Side-chain swaps in a minibinder against a HigA2-like helix-turn-helix protein

The target was a HigA2-like helix-turn-helix domain-containing protein from Paraglaciecola, and the sequence used may represent one domain of it.

Target sequence: MNLSYDNIFDAVSESPEQALLDKKCSDLMIEIHGMLDLKNAPIKTIVQALGLTPEQARKLAKGKTEKFSFYELQTFVERLSPCIK

The site combined a hydrophobic patch near the target's N-terminus, acidic residues beside that patch, and a lysine-bearing turn farther along the chain. The binder was a helical miniprotein of 93 residues.

Starting binder sequence: SEFERYARRIERLAERIVEFGFLELAAVAQLAVRYTAKALERGDSRRAERILEIAYEYARDFYRRNRREPGSGTVRELVEVLAEALESVRRSQ

The two are predicted to dock like this:
Amino acid sequence: MNLSYDNIFDAVSESPEQALLDKKCSDLMIEIHGMLDLKNAPIKTIVQALGLTPEQARKLAKGKTEKFSFYELQTFVERLSPCIK
Amino acid sequence: SEFERYARRIERLAERIVEFGFLELAAVAQLAVRYTAKALERGDSRRAERILEIAYEYARDFYRRNRREPGSGTVRELVEVLAEALESVRRSQ
Repeated sequence: MNLSYDNIFDAVSESPEQALLDKKCSDLMIEIHGMLDLKNAPIKTIVQALGLTPEQARKLAKGKTEKFSFYELQTFVERLSPCIK
Repeated sequence: SEFERYARRIERLAERIVEFGFLELAAVAQLAVRYTAKALERGDSRRAERILEIAYEYARDFYRRNRREPGSGTVRELVEVLAEALESVRRSQ
């Protein structure tokens, strides 16, 4: 690892602004997976909990962070708020 | 293209890495693929090389810290594919 980076996304992203966004999206995906146990949840459960299409639910379960905007990921966290720790 | 083949392999490994709970590593790998592809599309092979080098080093260091964990074999495969992709970009310069 390049030890000069506090955030690995700084090293790969196109700008400091994009790096912060990429990090926030990664952190939101981690939070969502912790709230729903997405690797074990049936796709129907994800669809119903978040109001997603089945395709969006599959992408979320697979951790496809880059397929969602920051706003979308933040909305998912808000919809799961009773489960937030 | 040759990178597209590596990109598909890296993306499939990232999906399995998510199953083991290594979500930040999976995100780094996915973004490395995206940003490398963008760099190559614009002819910036030096940027593509740098992105792959950083992703490789990150994945390698992750493997070293986690070599006793379930899923470490998949992480090792990711390290190997990133190294191959990096060498491929270097040869094409």

At the start, the binder's second and third helices covered the patch formed by target Ile8, Phe9, Ala11 and Val12, and the second also reached target Glu14 and Asp22. The first helix lay against target Lys62, Gly63 and Lys64. All structures and binding changes described here were computed by a model, not measured.

Trial 1 made the swap Ile54→Thr in the binder's third helix, where isoleucine rested against target Ala11 and Val12. The variant scored about level with the starting design, which remained the running best. Threonine kept the contact with target Ala11 and lost the one with Val12, suggesting that the latter brought little net benefit.

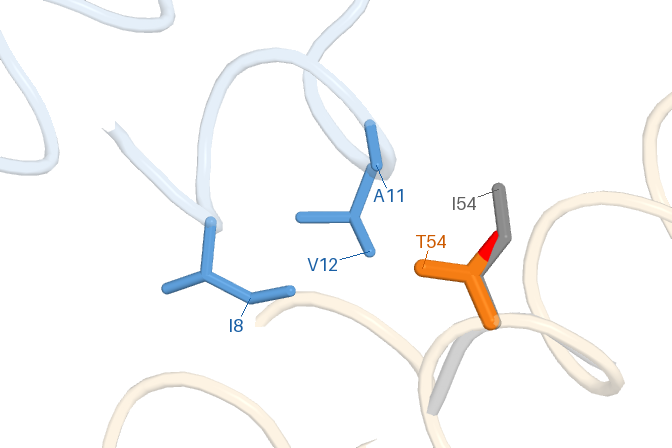
Binder swap Ile54→Thr, with the old side chain in gray, the new one in orange, and target Ile8, Ala11 and Val12 in blue. Throughout, dashed lines are the polar contacts of just the one model drawn; a bond that most other predictions lack is treated as absent in the text.

Trial 2 replaced the same binder residue, still against target Ile8's neighbours Ala11 and Val12, through Ile54→Ala. This design scored far above the start and became the running best. Alanine only grazed target Ile8, Ala11 and Val12, and binder Ala27 lost its contact with target Phe9, so added packing did not explain the gain. Isoleucine and threonine both branch close to the backbone, and removing that branch may have favored the helix or let it sit more comfortably on the target.

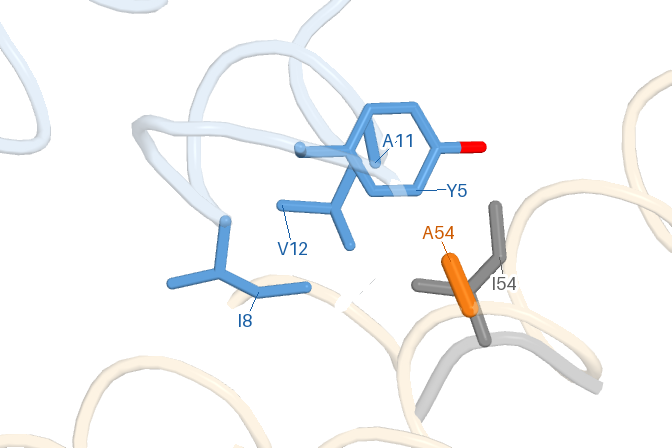
Binder swap Ile54→Ala beside target Tyr5, Ile8, Ala11 and Val12.

Trial 3 tried Arg42→Lys in the binder's second helix, where arginine formed a salt bridge with target Glu14. Predicted binding was essentially unchanged, and the swap was not kept. Lysine hardly reached target Glu14, but binder Lys38 now packed against that residue and binder Ala54 met target Tyr5. The bridge was perhaps dispensable, or the new contacts made up for it.

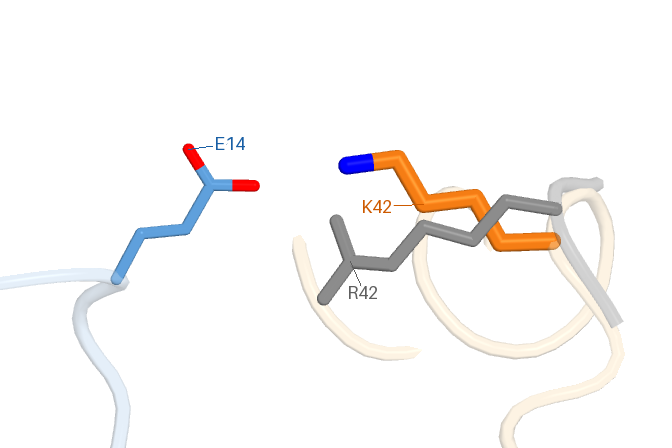
Binder swap Arg42→Lys with target Glu14.

Trial 4 combined Val18→Tyr, Lys38→Val and Tyr58→Met, one in each of the binder's first three helices. Val18 had packed against target Lys62 and Gly63, Lys38 had brushed target Glu14, and Tyr58 had rested on target Ile8. The result was expected to be a much weaker binder than the running best and was dropped. Binder Tyr18 kept valine's partners and added packing and a hydrogen bond with target His33. Binder Val38 had no lasting contact, and Met58 stayed on target Ile8. Among other shifts, binder Leu23 lost target His33, so the new ring may have displaced existing packing, though the loss could not be assigned to one swap.

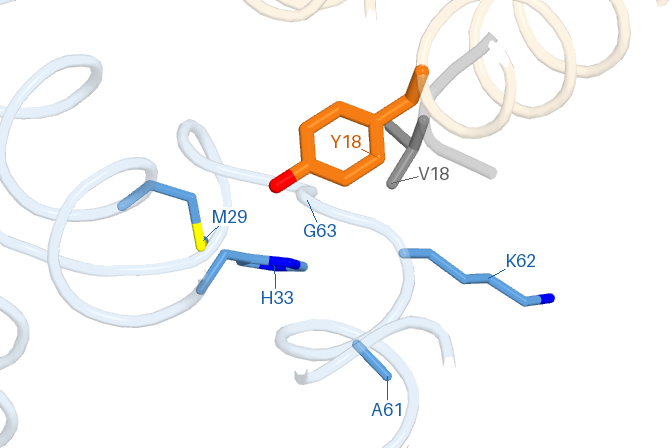
Binder swap Val18→Tyr near target Met29, His33, Lys62 and Gly63.

Trial 5 introduced Tyr35→Ile, Arg47→His and Asp61→Ser. In the binder's second helix, Tyr35 had lain across target Val12, Ser13, Glu14 and Asp22, hydrogen bonding to the last. In its third helix, Arg47 had hydrogen bonded to the backbone of target Val12 and Ser13, while Asp61 had no regular partner. The combination scored below the running best. Binder Ile35 touched only target Glu14, His47 and Ser61 made no stable contact, and Arg42 lost its salt bridge. The missing hydrogen bonds were a plausible cause, although the swaps were not separated.

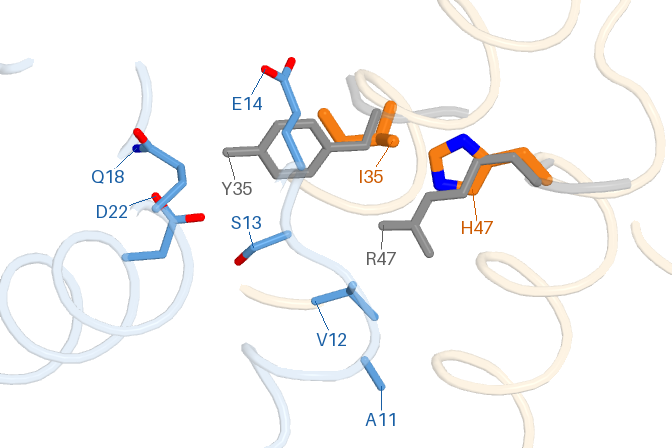
Binder swaps Tyr35→Ile and Arg47→His with target Val12, Ser13, Glu14 and Asp22.

Trial 6 made Tyr35→Trp alone, replacing the binder ring that spanned target Val12 to Glu14 and bonded to Asp22. The model predicted a weaker binder, so tyrosine stayed. Tryptophan still covered that stretch, bonded to target Asp22 and also reached Gln18, but binder Arg47 lost its hydrogen bond to the backbone of target Val12. Tyrosine appeared to supply a ring and a hydrogen-bond donor at a size that left room for the arginine.

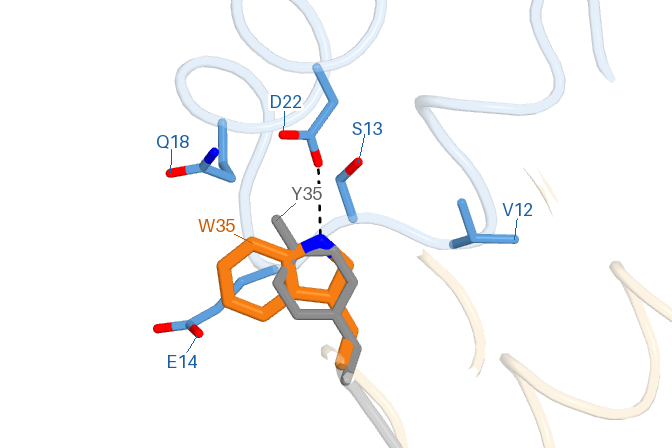
Binder swap Tyr35→Trp among target Val12, Ser13, Glu14, Gln18 and Asp22.

Trial 7 tested Leu23→Gln in the binder's second helix, where leucine leaned on target Ile30 and His33. It scored below the running best and was discarded. Glutamine touched the same two residues, so the difference probably lay in chemistry: an amide is costlier to take out of water than a hydrocarbon, and this one gained no hydrogen bond to the target in return.

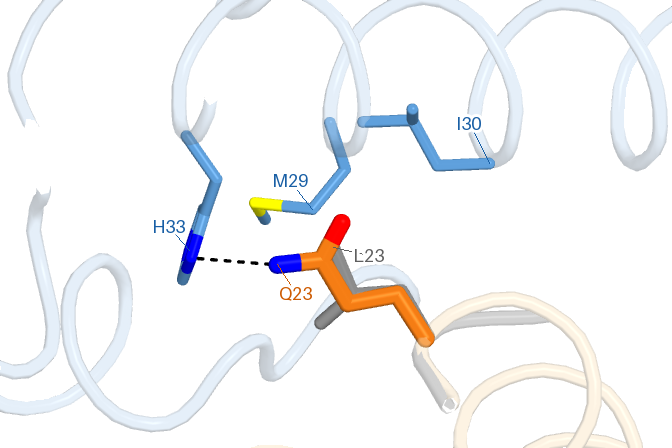
Binder swap Leu23→Gln beside target Met29, Ile30 and His33.

Trial 8 brought together Glu15→Val, Glu24→Ala and Ile51→Leu. Binder Glu15 had formed salt bridges from the first helix to target Lys62 and Lys64. Binder Glu24, in the second, had touched target Phe9 and paired with Lys23 while lying near the like-charged Asp27. Binder Ile51, in the third, had packed against target Val12. The variant scored far below the running best. The model could not place it reliably on the target, leaving no new contacts to interpret. Removing both acids may have cost attraction to the target's lysines, but the swap at position 51 could also have contributed.

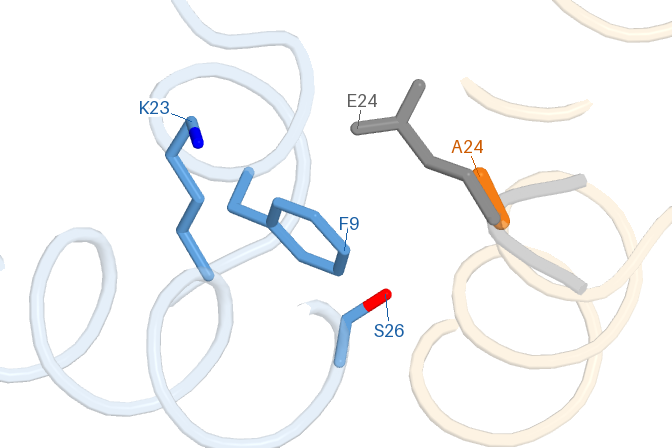
Binder swap Glu24→Ala with target Phe9, Lys23 and Ser26.

Trial 9 changed the binder's third helix with Arg47→Tyr, Asp61→Trp and Arg65→Leu. Arg47 had bonded to the backbone of target Val12 and Ser13, Asp61 had lacked a consistent contact, and Arg65 had just reached target Met1. This design was expected to be a weaker binder and was set aside. Binder Tyr47 hydrogen bonded to the target backbone from Val12 to Glu14, Trp61 lay on target Met1 and Leu3, and Leu65 had no stable partner. Binder Tyr35 lost its packing on target Glu14, but with so much contact added, the cause of the decline was unclear.

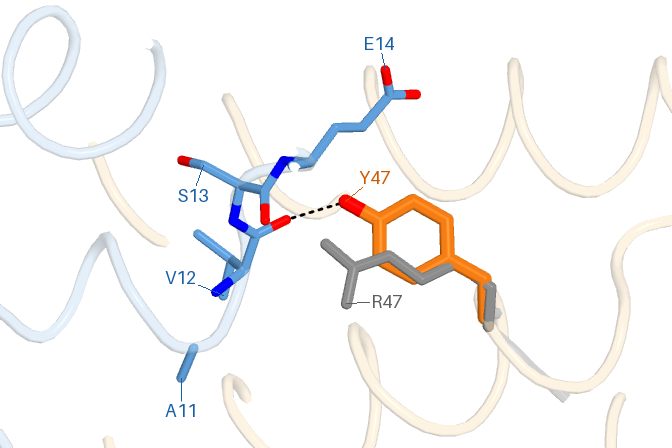
Binder swap Arg47→Tyr alongside target Ala11, Val12, Ser13 and Glu14.

Trial 10 made Glu24→Gln, neutralizing the binder residue that touched target Phe9, paired with Lys23 and sat near Asp27. It scored on a par with the running best, and glutamate was retained. Glutamine kept the packing on target Phe9. The salt bridge and the nearby repulsion disappeared together, and their effects may have cancelled.

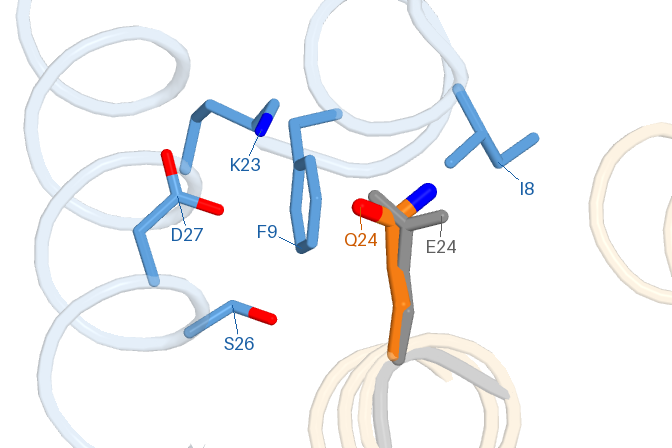
Binder swap Glu24→Gln near target Phe9, Lys23 and Asp27.

Trial 11 tried Ile51→Trp where the binder's third helix met target Val12. A much weaker binder was predicted, and the swap was rejected. Tryptophan spread over target Val12, Ser13 and Glu14, while binder Arg47 lost its backbone bonds to that stretch and binder Arg34 lost its bond to the backbone of target Glu66. The large ring probably crowded out polar contacts worth more than the surface it covered.

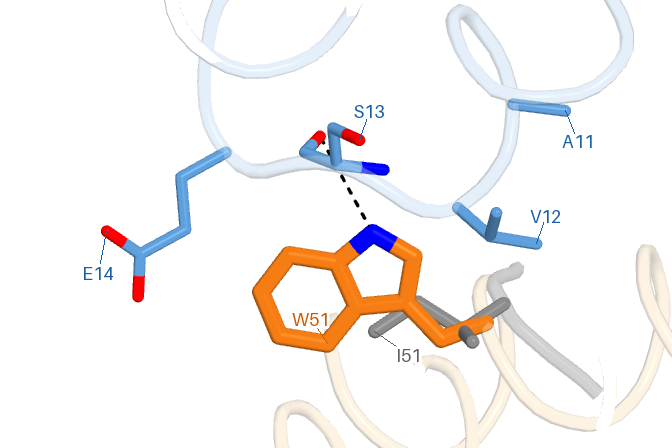
Binder swap Ile51→Trp with target Ala11, Val12, Ser13 and Glu14.

Trial 12 made Glu11→Leu in the binder's first helix, at a position without any persistent target contact. The design scored above the running best and took its place, carrying Leu11 forward with Ala54. Leucine did not engage the target either. However, binder Arg34 gained a salt bridge to target Glu66, and binder Arg47 added a hydrogen bond to the backbone of target Ala11. The benefit was presumably indirect, perhaps from a steadier helix or from removing an acid that competed for the binder's own arginines.

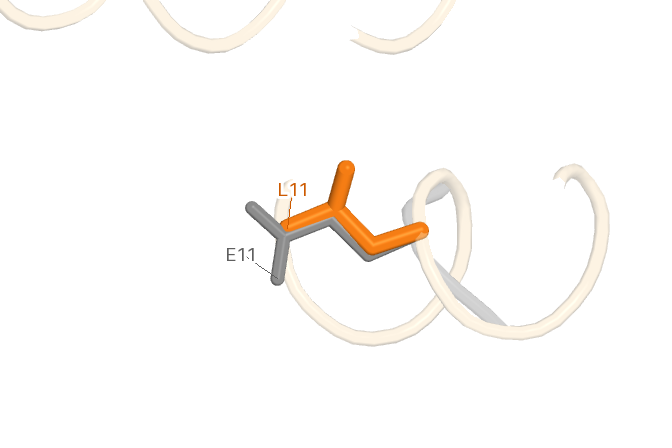
Binder swap Glu11→Leu, with no target residue near enough to be drawn.

Trial 13 tested Glu24→Ile, where the binder's glutamate now rested on target Phe9 and remained close to Asp27. The variant scored below the running best. Isoleucine packed against target Tyr5 and Ile30 instead, binder Val28 lost target Phe9, and binder Arg34 lost its hold on target Glu66. Since glutamine had been tolerated, the likelier problem was a branched hydrophobic side chain shifting the fit, more than the loss of charge.

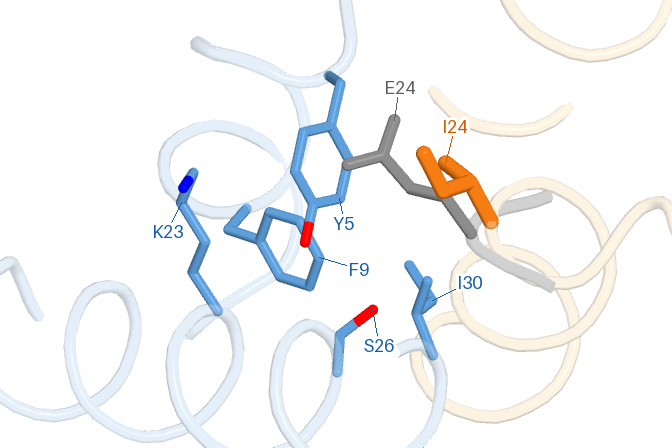
Binder swap Glu24→Ile among target Tyr5, Phe9, Lys23 and Ile30.

Trial 14 combined Leu31→Ala, Thr74→Ala and Ser92→Ala. Binder Leu31 had packed from the second helix against target Phe9 and Asp22, whereas the other two, in the fourth helix, had no steady partners. Predicted binding hardly moved, and none was adopted. Binder Ala31 still touched target Phe9, and binder Tyr35 gained packing on target Gln18 and Asp22. That may have offset the smaller side chain and some lost hydrogen bonds to the target backbone.

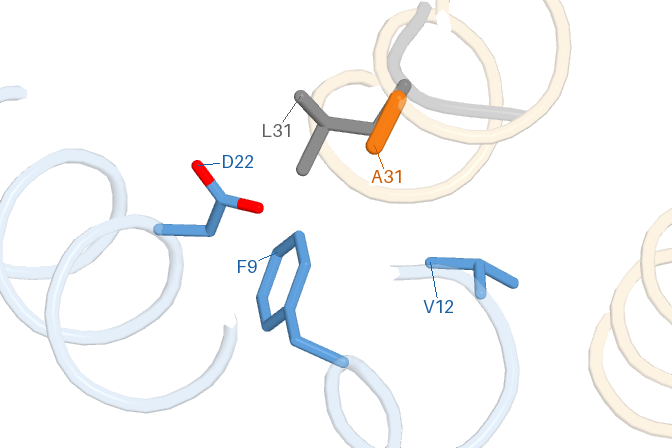
Binder swap Leu31→Ala beside target Phe9, Val12 and Asp22.

Trial 15 made Leu31→Glu at the same binder position, against target Phe9 and Asp22. It scored far below the running best. Glutamate still reached target Phe9 but put a negative charge next to Asp22, and binder Arg34 lost its bonds to target Glu66. Given the apparent tolerance of alanine, repulsion and the cost of burying a charge were the likely causes.

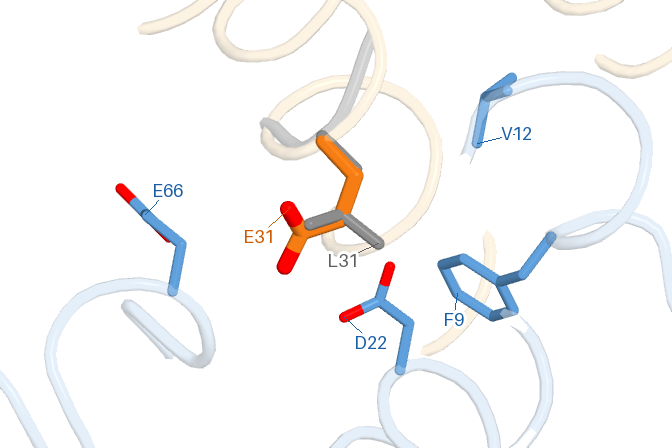
Binder swap Leu31→Glu with target Phe9, Val12, Asp22 and Glu66.

Trial 16 tried Lys38→Arg in the binder's second helix, where lysine was by then salt bridged to target Glu14. The two designs scored about the same, so the running best stood. Arginine formed the same bridge, suggesting that either positive side chain could serve.

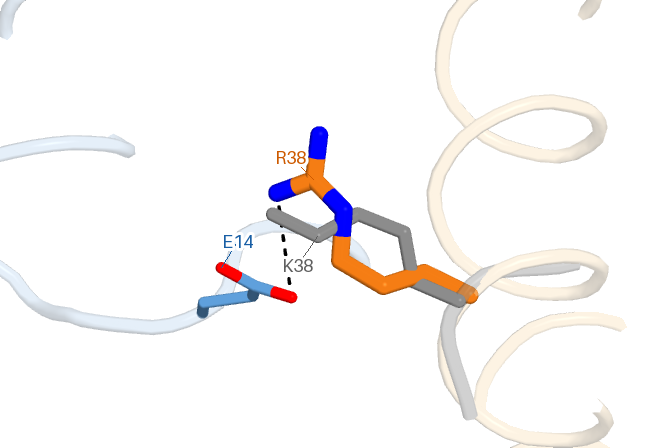
Binder swap Lys38→Arg opposite target Glu14.

Trial 17 joined Lys38→Arg with Ala32→Val in the binder's second helix and Tyr56→His in its third. Of the old residues, only Lys38 had a steady partner, target Glu14. This variant was expected to be a stronger binder and became the running best with all three swaps. Binder Arg38 kept the bridge, Val32 lightly touched target Val12, and His56 made no lasting contact. Because Lys38→Arg alone had been neutral, the gain probably involved one or both of the others, possibly through packing within the binder.

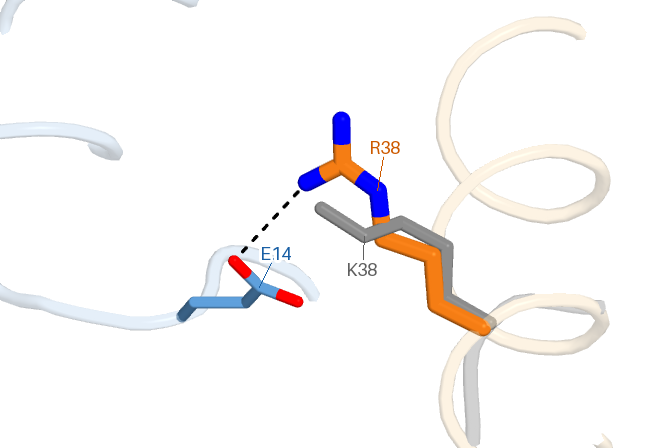
Binder swap Lys38→Arg shown with target Glu14.

Trial 18 made Val28→Ile, Arg42→Met and Ala54→His. Binder Val28 had sat on target Ile8 and Phe9, Arg42 had paired with target Glu14, and Ala54 had touched target Tyr5. The set scored roughly even with the running best and was not carried forward. Binder Ile28 kept the same partners, Met42 gave up the bridge, and His54 touched target Tyr5 and Ala11, while binder Arg47 lost its bond to target Ala11. Opposing effects could have been hidden here, but the result hinted that small size was not the whole story at position 54.

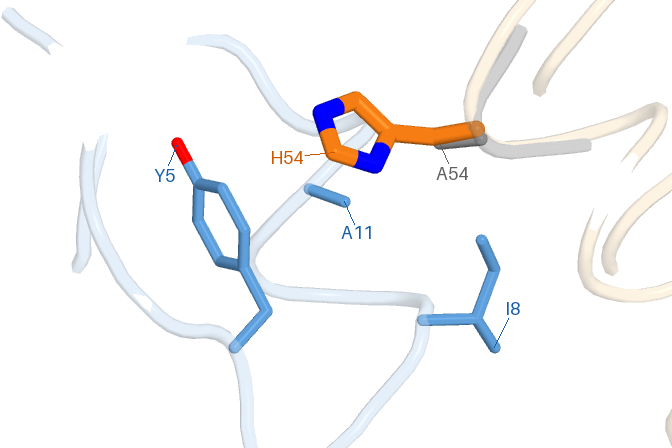
Binder swap Ala54→His near target Tyr5, Ile8 and Ala11.

Trial 19 tested Val18→Tyr by itself, where the binder's valine lay against target Lys62 and Gly63. It scored below the running best, and valine stayed. Tyrosine touched the same residues, while the salt bridge from binder Glu15 moved from target Lys64 to Lys62. The larger ring may have altered how the first helix sat on this turn, which would also fit trial 4.

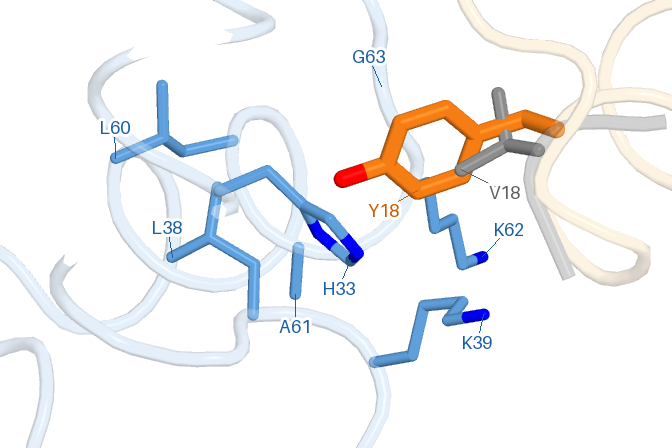
Binder swap Val18→Tyr among target His33, Lys39, Lys62 and Gly63.

The best design overall came from trial 17. It carried Glu11→Leu, Ala32→Val, Lys38→Arg, Ile54→Ala and Tyr56→His, scored far above the start, and had a confidently predicted interface.

Final binder sequence: SEFERYARRILRLAERIVEFGFLELAAVAQLVVRYTARALERGDSRRAERILEAAHEYARDFYRRNRREPGSGTVRELVEVLAEALESVRRSQ

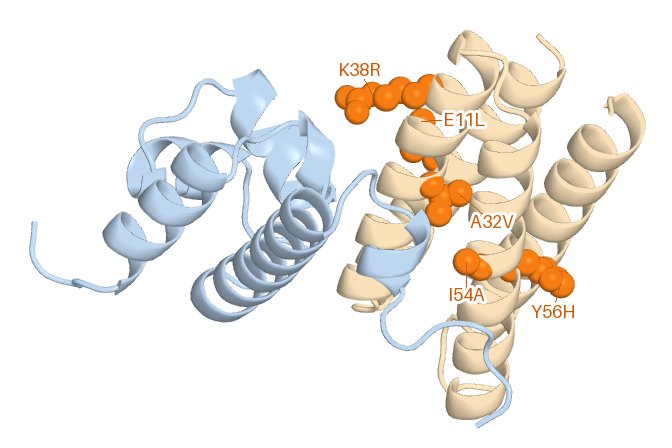
The whole final complex, with the target in pale blue, the binder in pale orange and the side chains that differ from the start as orange spheres.

The predictions favored a binder that covered the target's hydrophobic patch without crowding it. Binder Val28, Leu31, Ile51 and Tyr58 supplied that cover, and alanine in place of a branched residue at position 54 gave the largest gain. At the edges, the model preferred valine to tyrosine at binder position 18, and leucine to glutamine at 23. Changes with little direct contact also helped, namely Leu11 and the set containing Val32 and His56.

For polar contacts, the favored designs kept binder Tyr35 bonded to target Asp22 and binder Arg47 on the target backbone around Val12. They also paired binder Glu15 with target Lys64, binder Arg34 with target Glu66, and a positive residue at binder position 38 with target Glu14, while the charges at binder positions 24 and 42 appeared more negotiable. The predictions argued against an acid at binder position 31, isoleucine at 24, and tryptophan at 35 or 51, where extra bulk came with the loss of hydrogen bonds to the target backbone.